Design review of an antibody Fv against a bacterial RidA family protein

Target, a bacterial RidA family protein: MPRTTLRPKSLDFQPRPTYPYSPGTRGGGMIFTAGQVAWDETGEVTGIGDVAAQTRQTLKNVVAVLCEGGASVDDVIKCTVYLADIRDFKAMNAEFAKLFPTDPPARTTIQAKLAEPTMLVEIEAVAWVGS

Starting Fv: VH: QVQLVQSGAEVKKPGSSVKVSCKASGGTFSFHAIHWVRQAPGQGLEWMGGILSVFGTTDYNQRFKGRVTITADESTSTAYMELSSLRSEDTAVYYCARENGFLSPDRYLAYWGQGTLVTVSS VL: DIVMTQTPLSLSVTPGQPASISCRSSQSLLKEYTGNSLHWYLQKPGQSPQLLIYFASHRASGVPDRFSGSGSGTDFTLKISRVEAEDVGVYYCMQFDEYPLTFGQGTKLEIK

Predicted complex (target, then binder):
């Protein structure tokens, strides 16, 4: 049961194979997204200094990977949220809650240094699409 | 039950603007993209653009980008399409349509408004 | 832009007889996990478009079983097994694989 790569067009902005990871993978009825950040379709980090805007773009990117793999937000079973500054928890949470208004997935939220100083939030998701 | 109710017919002069509303009921407004499609008399369907409120994003057909602005008011569950610099060839019925999916890979225009006739005449 | 080409552009059919409408896309609409992003609409005279078939072959709620869709990739067909007077209107295929969303030119179905 080999894994398959999930690379939505909106996240295909970098020359392959510049980075040794896929935006997401599907295997065995599971979808794993890579950690997504607030990159737009050109590969630019957007929402500089604005964690709410970055959370929206990051979640849009997560959803793009899920959709490429045949999943919706209702199929998400786990998210992990990385904040550059944990004091941004409330602003991040307000945007996260819009995507999961009822019966939200399991979630871990922690503070961590991210790959670039302009990245305020990173989110990865796991979804189940098996039978 | 999903319903899309559009604002009434309008008669406009060339060079002016028109703003058509589309009020949605039934379901979660911010999670379903609202699209605008127009139809000139005797012609086919032409996609103008769409809005997905949960992410604050819009997409436009390049043909109309610069003249079309699509917005939404989540508190009233209403989407708007504004077309500026009107010409006689903009005379058409303007439809709003909602996607079926709840942020889902199953994307198609499932529900349509009744249409709004915009007539541009001097 | 994905170009959607419908044939024929006009059909005149005796009630009770079958009808068939073809739609061809300029690139494949098949996605590995979601299927063919090709949808059919009927616009009856004086009405808004209404969904008939989604994802090439699935009938929308309330659509009679005399309507069927088939095809994959770039070639798709809508069939009506027995045309009825209420089937009069213009039929459109639409792709939702990529922006801009595009429609076929339409096929006008009339009763002779």

The site centres on a helical surface of the target, where Leu59, Val63, Val73 and Leu99 form a hydrophobic patch bordered by Arg56, Lys60 and Lys98. Heavy CDR-H2 and CDR-H3 cover this patch and the turn after target Cys67, while the light chain reaches target Thr4, Leu6, Lys9, Arg26, Glu68 and Gly69. Binder residues are labelled heavy or light and numbered sequentially along each chain. All complexes here are models, and every binding outcome is predicted from them rather than measured.

With heavy p.Val54Ile, the binder is predicted to bind better than the start. Valine at this CDR-H2 position rests against target Lys98, and isoleucine reaches Leu99 as well. The extra carbon probably covers more of the hydrophobic patch. This variant becomes the incumbent, the best design so far and the base for further edits.

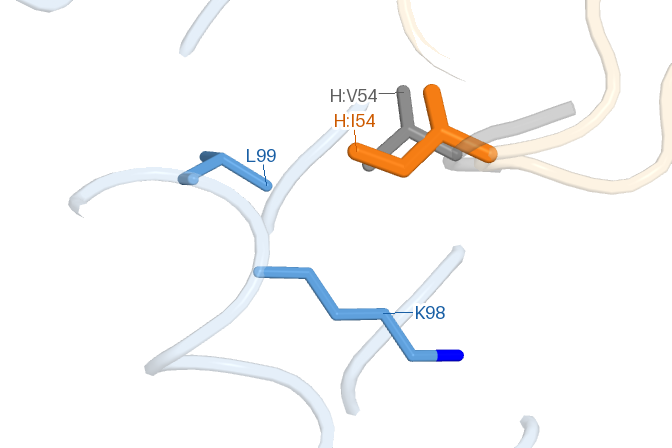
Heavy p.Val54Ile beside target Lys98 and Leu99, with the old side chain gray, the new one orange and target residues blue. Throughout, dashed lines are the polar contacts of just the one model drawn; the description keeps to bonds found in a majority of the models.

For heavy p.Phe55Tyr/light p.Glu98Ser, the computed verdict is strongly unfavorable. In the incumbent, heavy Phe55 sits among target Leu59, Lys60, Val63 and Leu99, and light Glu98 forms a salt bridge with target Lys9. The variant cannot be placed reliably. Burying a hydroxyl and removing a charge partner could each be costly.

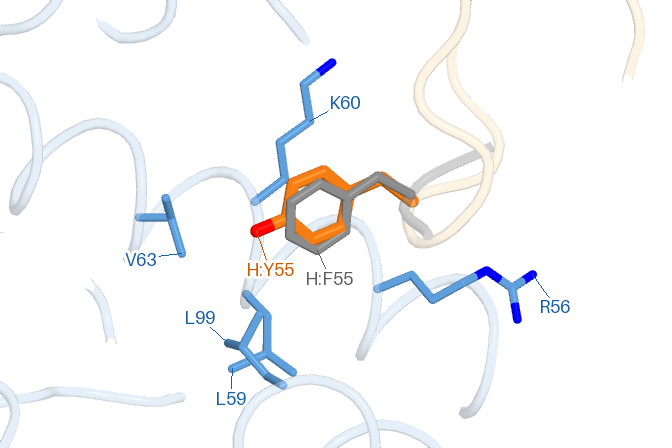
Heavy p.Phe55Tyr with target Leu59, Lys60, Val63 and Leu99.

Predicted affinity following heavy p.Gly56Asp/light p.Thr34Val turns out higher. Heavy Gly56 has no stable contact, whereas aspartate pairs with target Arg56. Light Val34 only brushes target Cys67 and Gly70, as threonine does, along with Glu68. Heavy Ser104 also settles against target Ser72. The new salt bridge is a plausible cause, but the edits are not tested separately. Both carry forward.

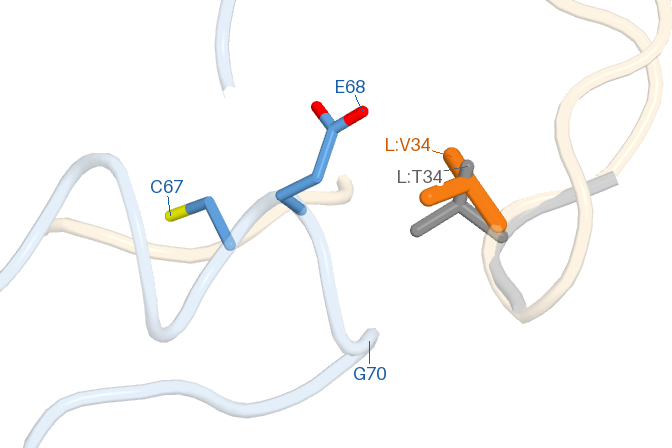
Light p.Thr34Val with target Cys67, Glu68 and Gly70.

Variant heavy p.Phe55Thr/p.Pro105Val has sharply decreased modelled affinity relative to the incumbent. It gives up the aromatic ring on the hydrophobic patch and the proline lying against target Cys67, Gly70 and Ala71. No dependable pose emerges. Threonine is probably too small and polar, and valine may loosen CDR-H3.

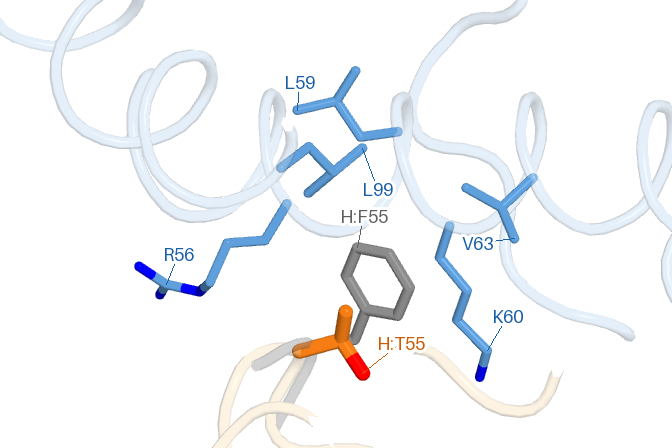
Heavy p.Phe55Thr, overlaid on the incumbent's pose, with target Leu59, Lys60, Val63 and Leu99.

As for light p.Tyr33Gln, the binder is expected to bind worse. This CDR-L1 tyrosine hydrogen-bonds to target Thr4 and lies against Leu6, Arg26 and Gly69. Glutamine keeps the latter two and hydrogen-bonds to Arg26, but loses Thr4 and Leu6. A new polar contact apparently cannot replace the ring's breadth and reach.

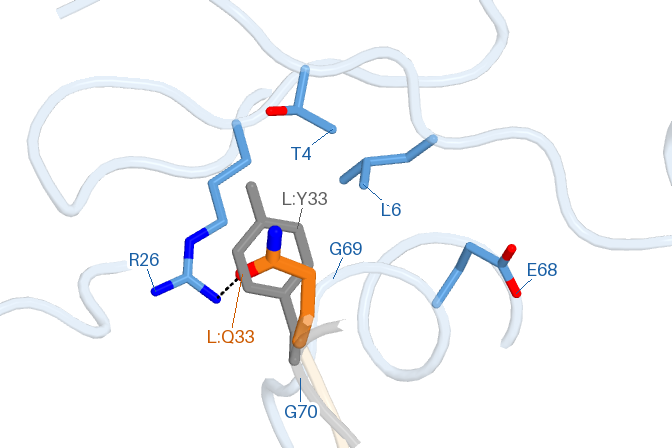
Light p.Tyr33Gln with target Thr4, Leu6, Arg26 and Gly69.

For heavy p.Phe55Met, the predicted verdict is strongly unfavorable. Phenylalanine fits between target Leu59, Lys60, Val63 and Leu99, but methionine yields no trustworthy complex. Because this edit stands alone, it suggests that hydrophobicity is not enough and that the site prefers a flat, rigid ring.

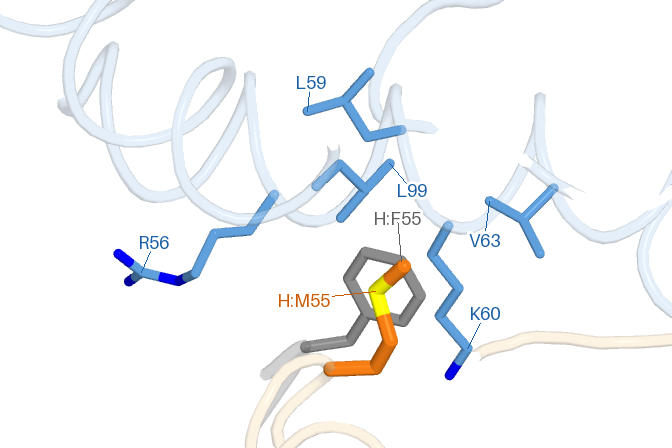
Heavy p.Phe55Met with target Leu59, Lys60, Val63 and Leu99.

Computed affinity after heavy p.Ser104Asn is much lower. Serine fits against target Ser72, whereas asparagine merely grazes Ser72 and Cys67. The bridge from heavy Asp56 to target Arg56 also disappears, so the larger side chain may shift the binder beyond its own loop.

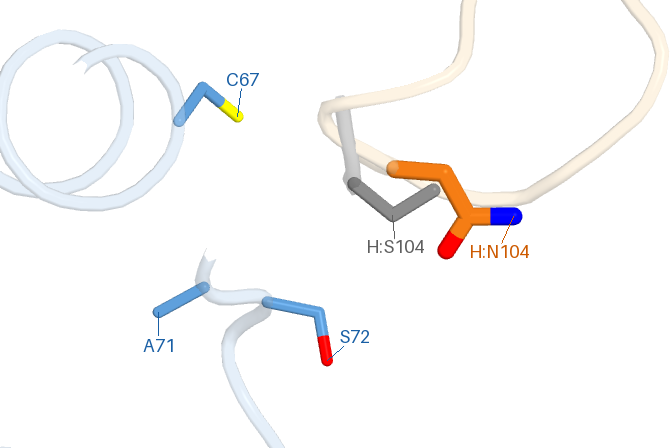
Heavy p.Ser104Asn with target Cys67, Ala71 and Ser72.

Variant heavy p.Leu103Asn/light p.Val34Thr falls far below the incumbent in predicted affinity. Heavy Leu103 contacts target Val73 and Leu99, and asparagine trades Leu99 for Val63, putting an amide among nonpolar side chains where it is probably poorly satisfied. Light Thr34 makes only glancing contact. Light Asp97 gains a salt bridge to target Lys9, but heavy Asp56 and Ser104 lose their target partners, Arg56 and Ser72. Neither edit's share is isolated.

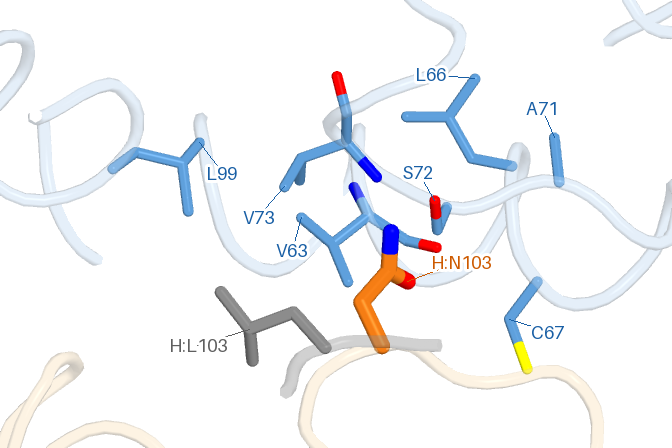
Heavy p.Leu103Asn with target Val63, Val73 and Leu99.

With heavy p.Ser104Tyr/light p.Asp97Met, the modelled binder ends up binding far worse. In the incumbent, heavy Ser104 meets target Ser72 and light Asp97 only skims target Lys9. The variant's placement is uncertain. Crowding by tyrosine would agree with the asparagine result at heavy 104, though losing the light-chain charge may contribute.

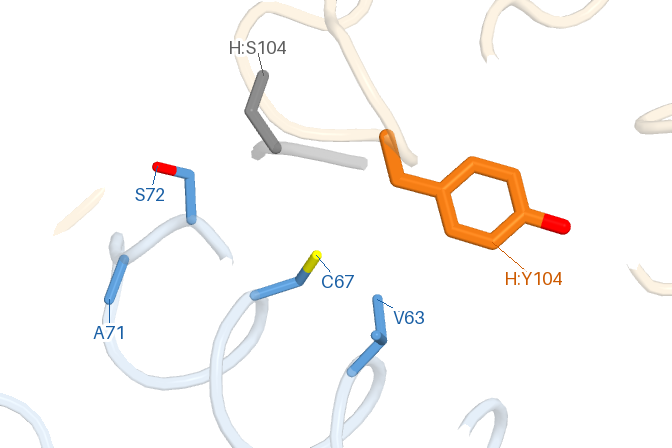
Heavy p.Ser104Tyr with target Val63, Cys67, Ala71 and Ser72.

On heavy p.Pro105Lys, the computed verdict is unfavorable. Proline nestles against target Cys67, Gly70 and Ala71, and lysine retains only Gly70. A compact ring that restrains the backbone likely suits this turn better than a long, charged chain.

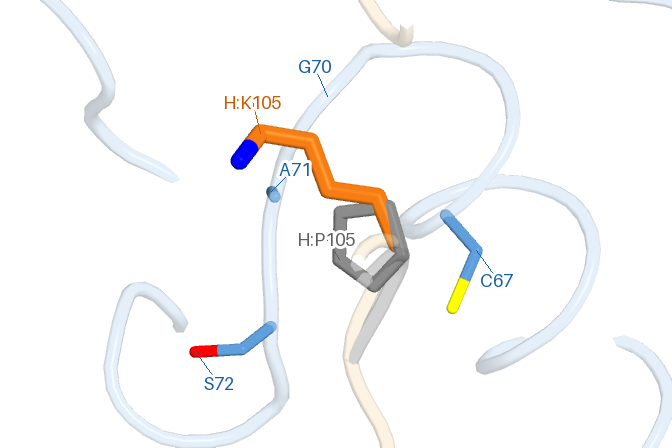
Heavy p.Pro105Lys with target Cys67, Gly70, Ala71 and Ser72.

Expected affinity following heavy p.Asp56Gly/light p.Val34Asp turns out much lower. The heavy edit removes the partner of target Arg56, while the light edit puts an acid where valine skirts target Glu68. A lost attraction and a new repulsion could both matter, but there is no reliable pose to confirm either.

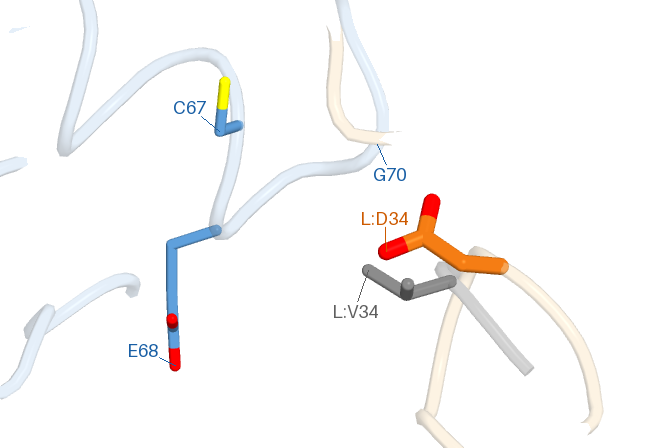
Light p.Val34Asp with target Cys67, Glu68 and Gly70.

Variant heavy p.Phe55Leu/light p.Glu98Lys shows greatly decreased predicted affinity against the incumbent. Its binding geometry is unresolved. Leucine removes the aromatic ring from the hydrophobic patch, and lysine replaces the acidic partner of target Lys9 with a like charge. Either change could account for the drop.

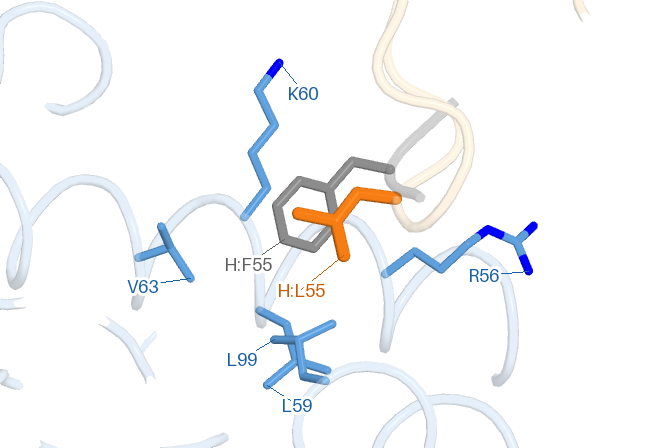
Heavy p.Phe55Leu with target Leu59, Lys60, Val63 and Leu99.

As for heavy p.Thr57Met/light p.Lys31Gln, binding is predicted to be far worse. Methionine still leans on target Lys60 but lacks threonine's hydrogen bond to it. Light Lys31, paired with target Glu68 at the start, lies near target Lys9 in the incumbent. Glutamine removes that like charge and makes no lasting contact. Heavy Phe31 gains contact with target Lys98, but light Glu98 loses its bridge to target Lys9. The polar losses may outweigh the gains.

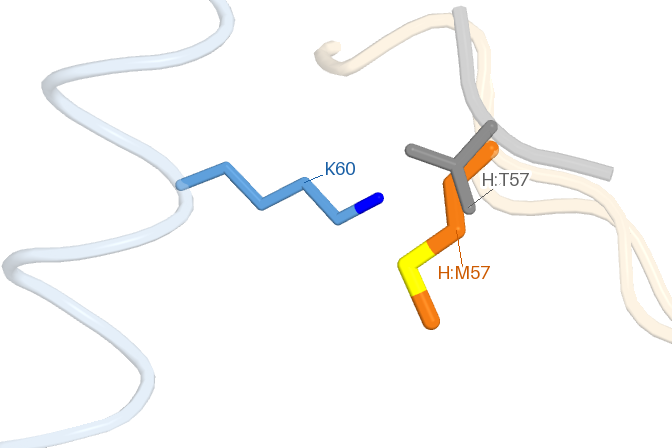
Heavy p.Thr57Met with target Lys60.

For light p.Tyr33Val/p.Glu98Ala, the modelled verdict is strongly unfavorable. No convincing complex forms. Valine is probably too short to span target Thr4, Leu6 and Arg26, and alanine cannot pair with target Lys9, so the light chain presumably loses both of its main holds.

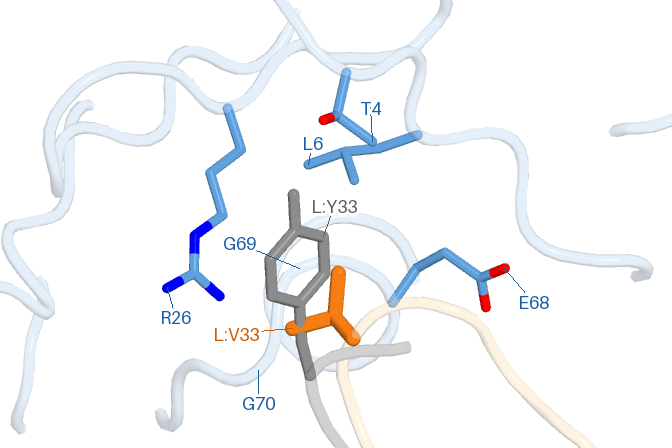
Light p.Tyr33Val with target Thr4, Leu6, Arg26 and Gly69.

Computed affinity after heavy p.Ile54Val comes out lower. Isoleucine's close fit with target Lys98 and Leu99 fades to marginal contact with these and Arg56, although heavy Phe31 picks up target Lys98. This reversal supports the value of the extra carbon, and isoleucine stays.

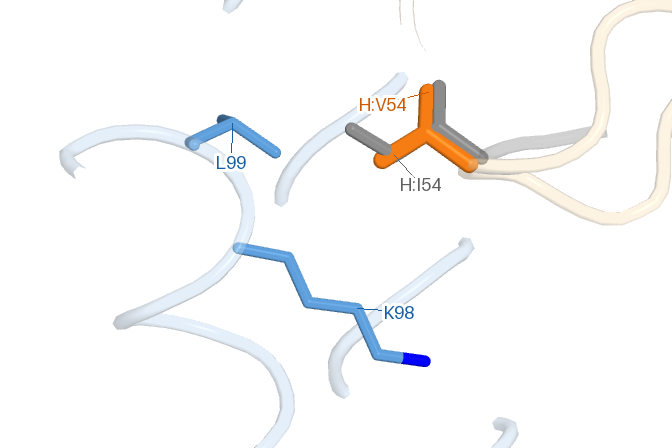
Heavy p.Ile54Val with target Lys98 and Leu99.

Variant heavy p.Thr28Ile/p.Phe31His has greatly increased predicted affinity relative to the incumbent. Heavy position 28 makes no consistent target contact before or after. Heavy Phe31 rests on target Pro101, whereas histidine only brushes Pro101 and Lys98, and heavy Ser104 loses its contact with target Ser72. These contacts do not explain the gain. Both CDR-H1 edits enter the incumbent.

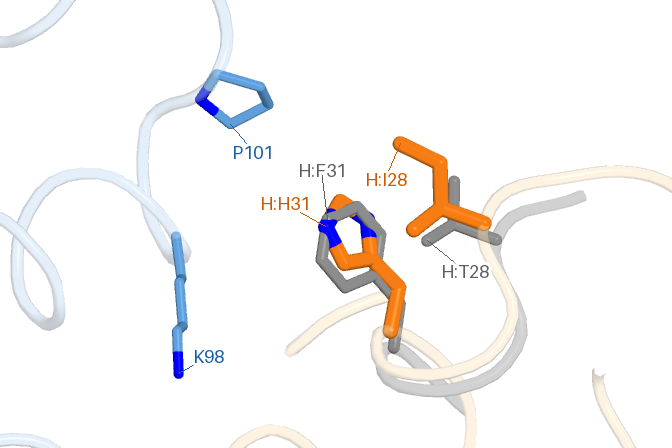
Heavy p.Thr28Ile/p.Phe31His with target Lys98 and Pro101.

With heavy p.Ile54Leu/light p.Tyr33Gly, the binder is expected to bind far worse. Leucine keeps target Lys98 but loses Leu99, and glycine reduces the tyrosine's network to faint contact with target Arg26 and Gly70. Heavy Phe55 also parts from target Leu99, and heavy Leu103 loses its backbone hydrogen bond to target Val73. A new hydrogen bond from heavy His31 to the backbone of target Lys98 apparently cannot offset this wider loosening.

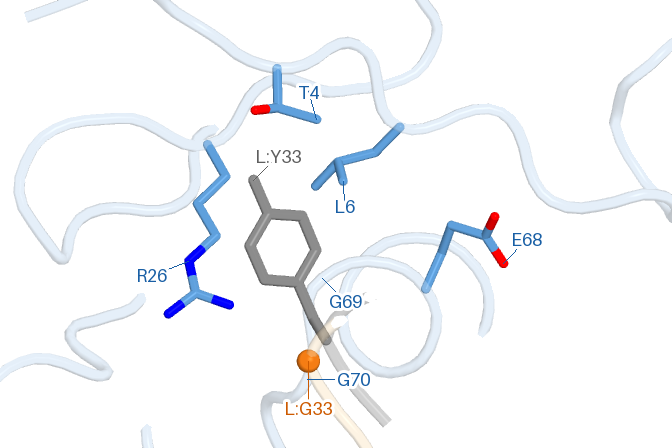
Light p.Tyr33Gly with target Thr4, Leu6, Arg26 and Gly70.

The best design in the series carries heavy p.Thr28Ile/p.Phe31His/p.Val54Ile/p.Gly56Asp and light p.Thr34Val. It ranks far above the start in predicted binding, and its interface is modelled with confidence.

Its sequence: VH: QVQLVQSGAEVKKPGSSVKVSCKASGGIFSHHAIHWVRQAPGQGLEWMGGILSIFDTTDYNQRFKGRVTITADESTSTAYMELSSLRSEDTAVYYCARENGFLSPDRYLAYWGQGTLVTVSS VL: DIVMTQTPLSLSVTPGQPASISCRSSQSLLKEYVGNSLHWYLQKPGQSPQLLIYFASHRASGVPDRFSGSGSGTDFTLKISRVEAEDVGVYYCMQFDEYPLTFGQGTKLEIK

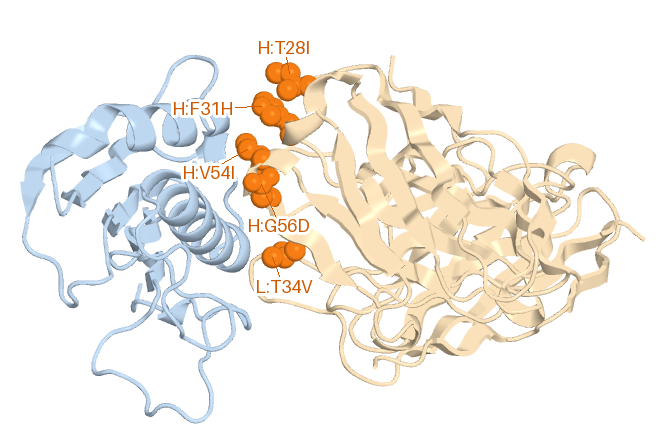
The whole final complex, with the target pale blue, the binder pale orange and side chains that differ from the start as orange spheres.

Against this target, the predictions favor closely fitted hydrophobic side chains at the centre: isoleucine at heavy 54 on target Lys98 and Leu99, phenylalanine at heavy 55 on target Leu59, Lys60 and Leu99, and leucine at heavy 103 on target Val63, Val73 and Leu99. Heavy Phe102 shares this patch but is never varied. The neighbouring turn suits a small residue at heavy 104 and proline at heavy 105, and light 33 does best with tyrosine's ring and hydroxyl.

At the rim, the predictions favor acids at heavy 56 and light 98, facing target Arg56 and Lys9, and threonine at heavy 57 beside target Lys60, though this evidence comes only from combined edits. Heavy Ile28 and His31 are best kept together, as are heavy Asp56 and light Val34. The changes to avoid are replacing heavy Phe55 or light Tyr33, shortening heavy Ile54, enlarging heavy Ser104 and putting lysine at heavy 105. With less certainty, the same goes for a polar residue at heavy 103, an acid at light 34 and a base at light 98.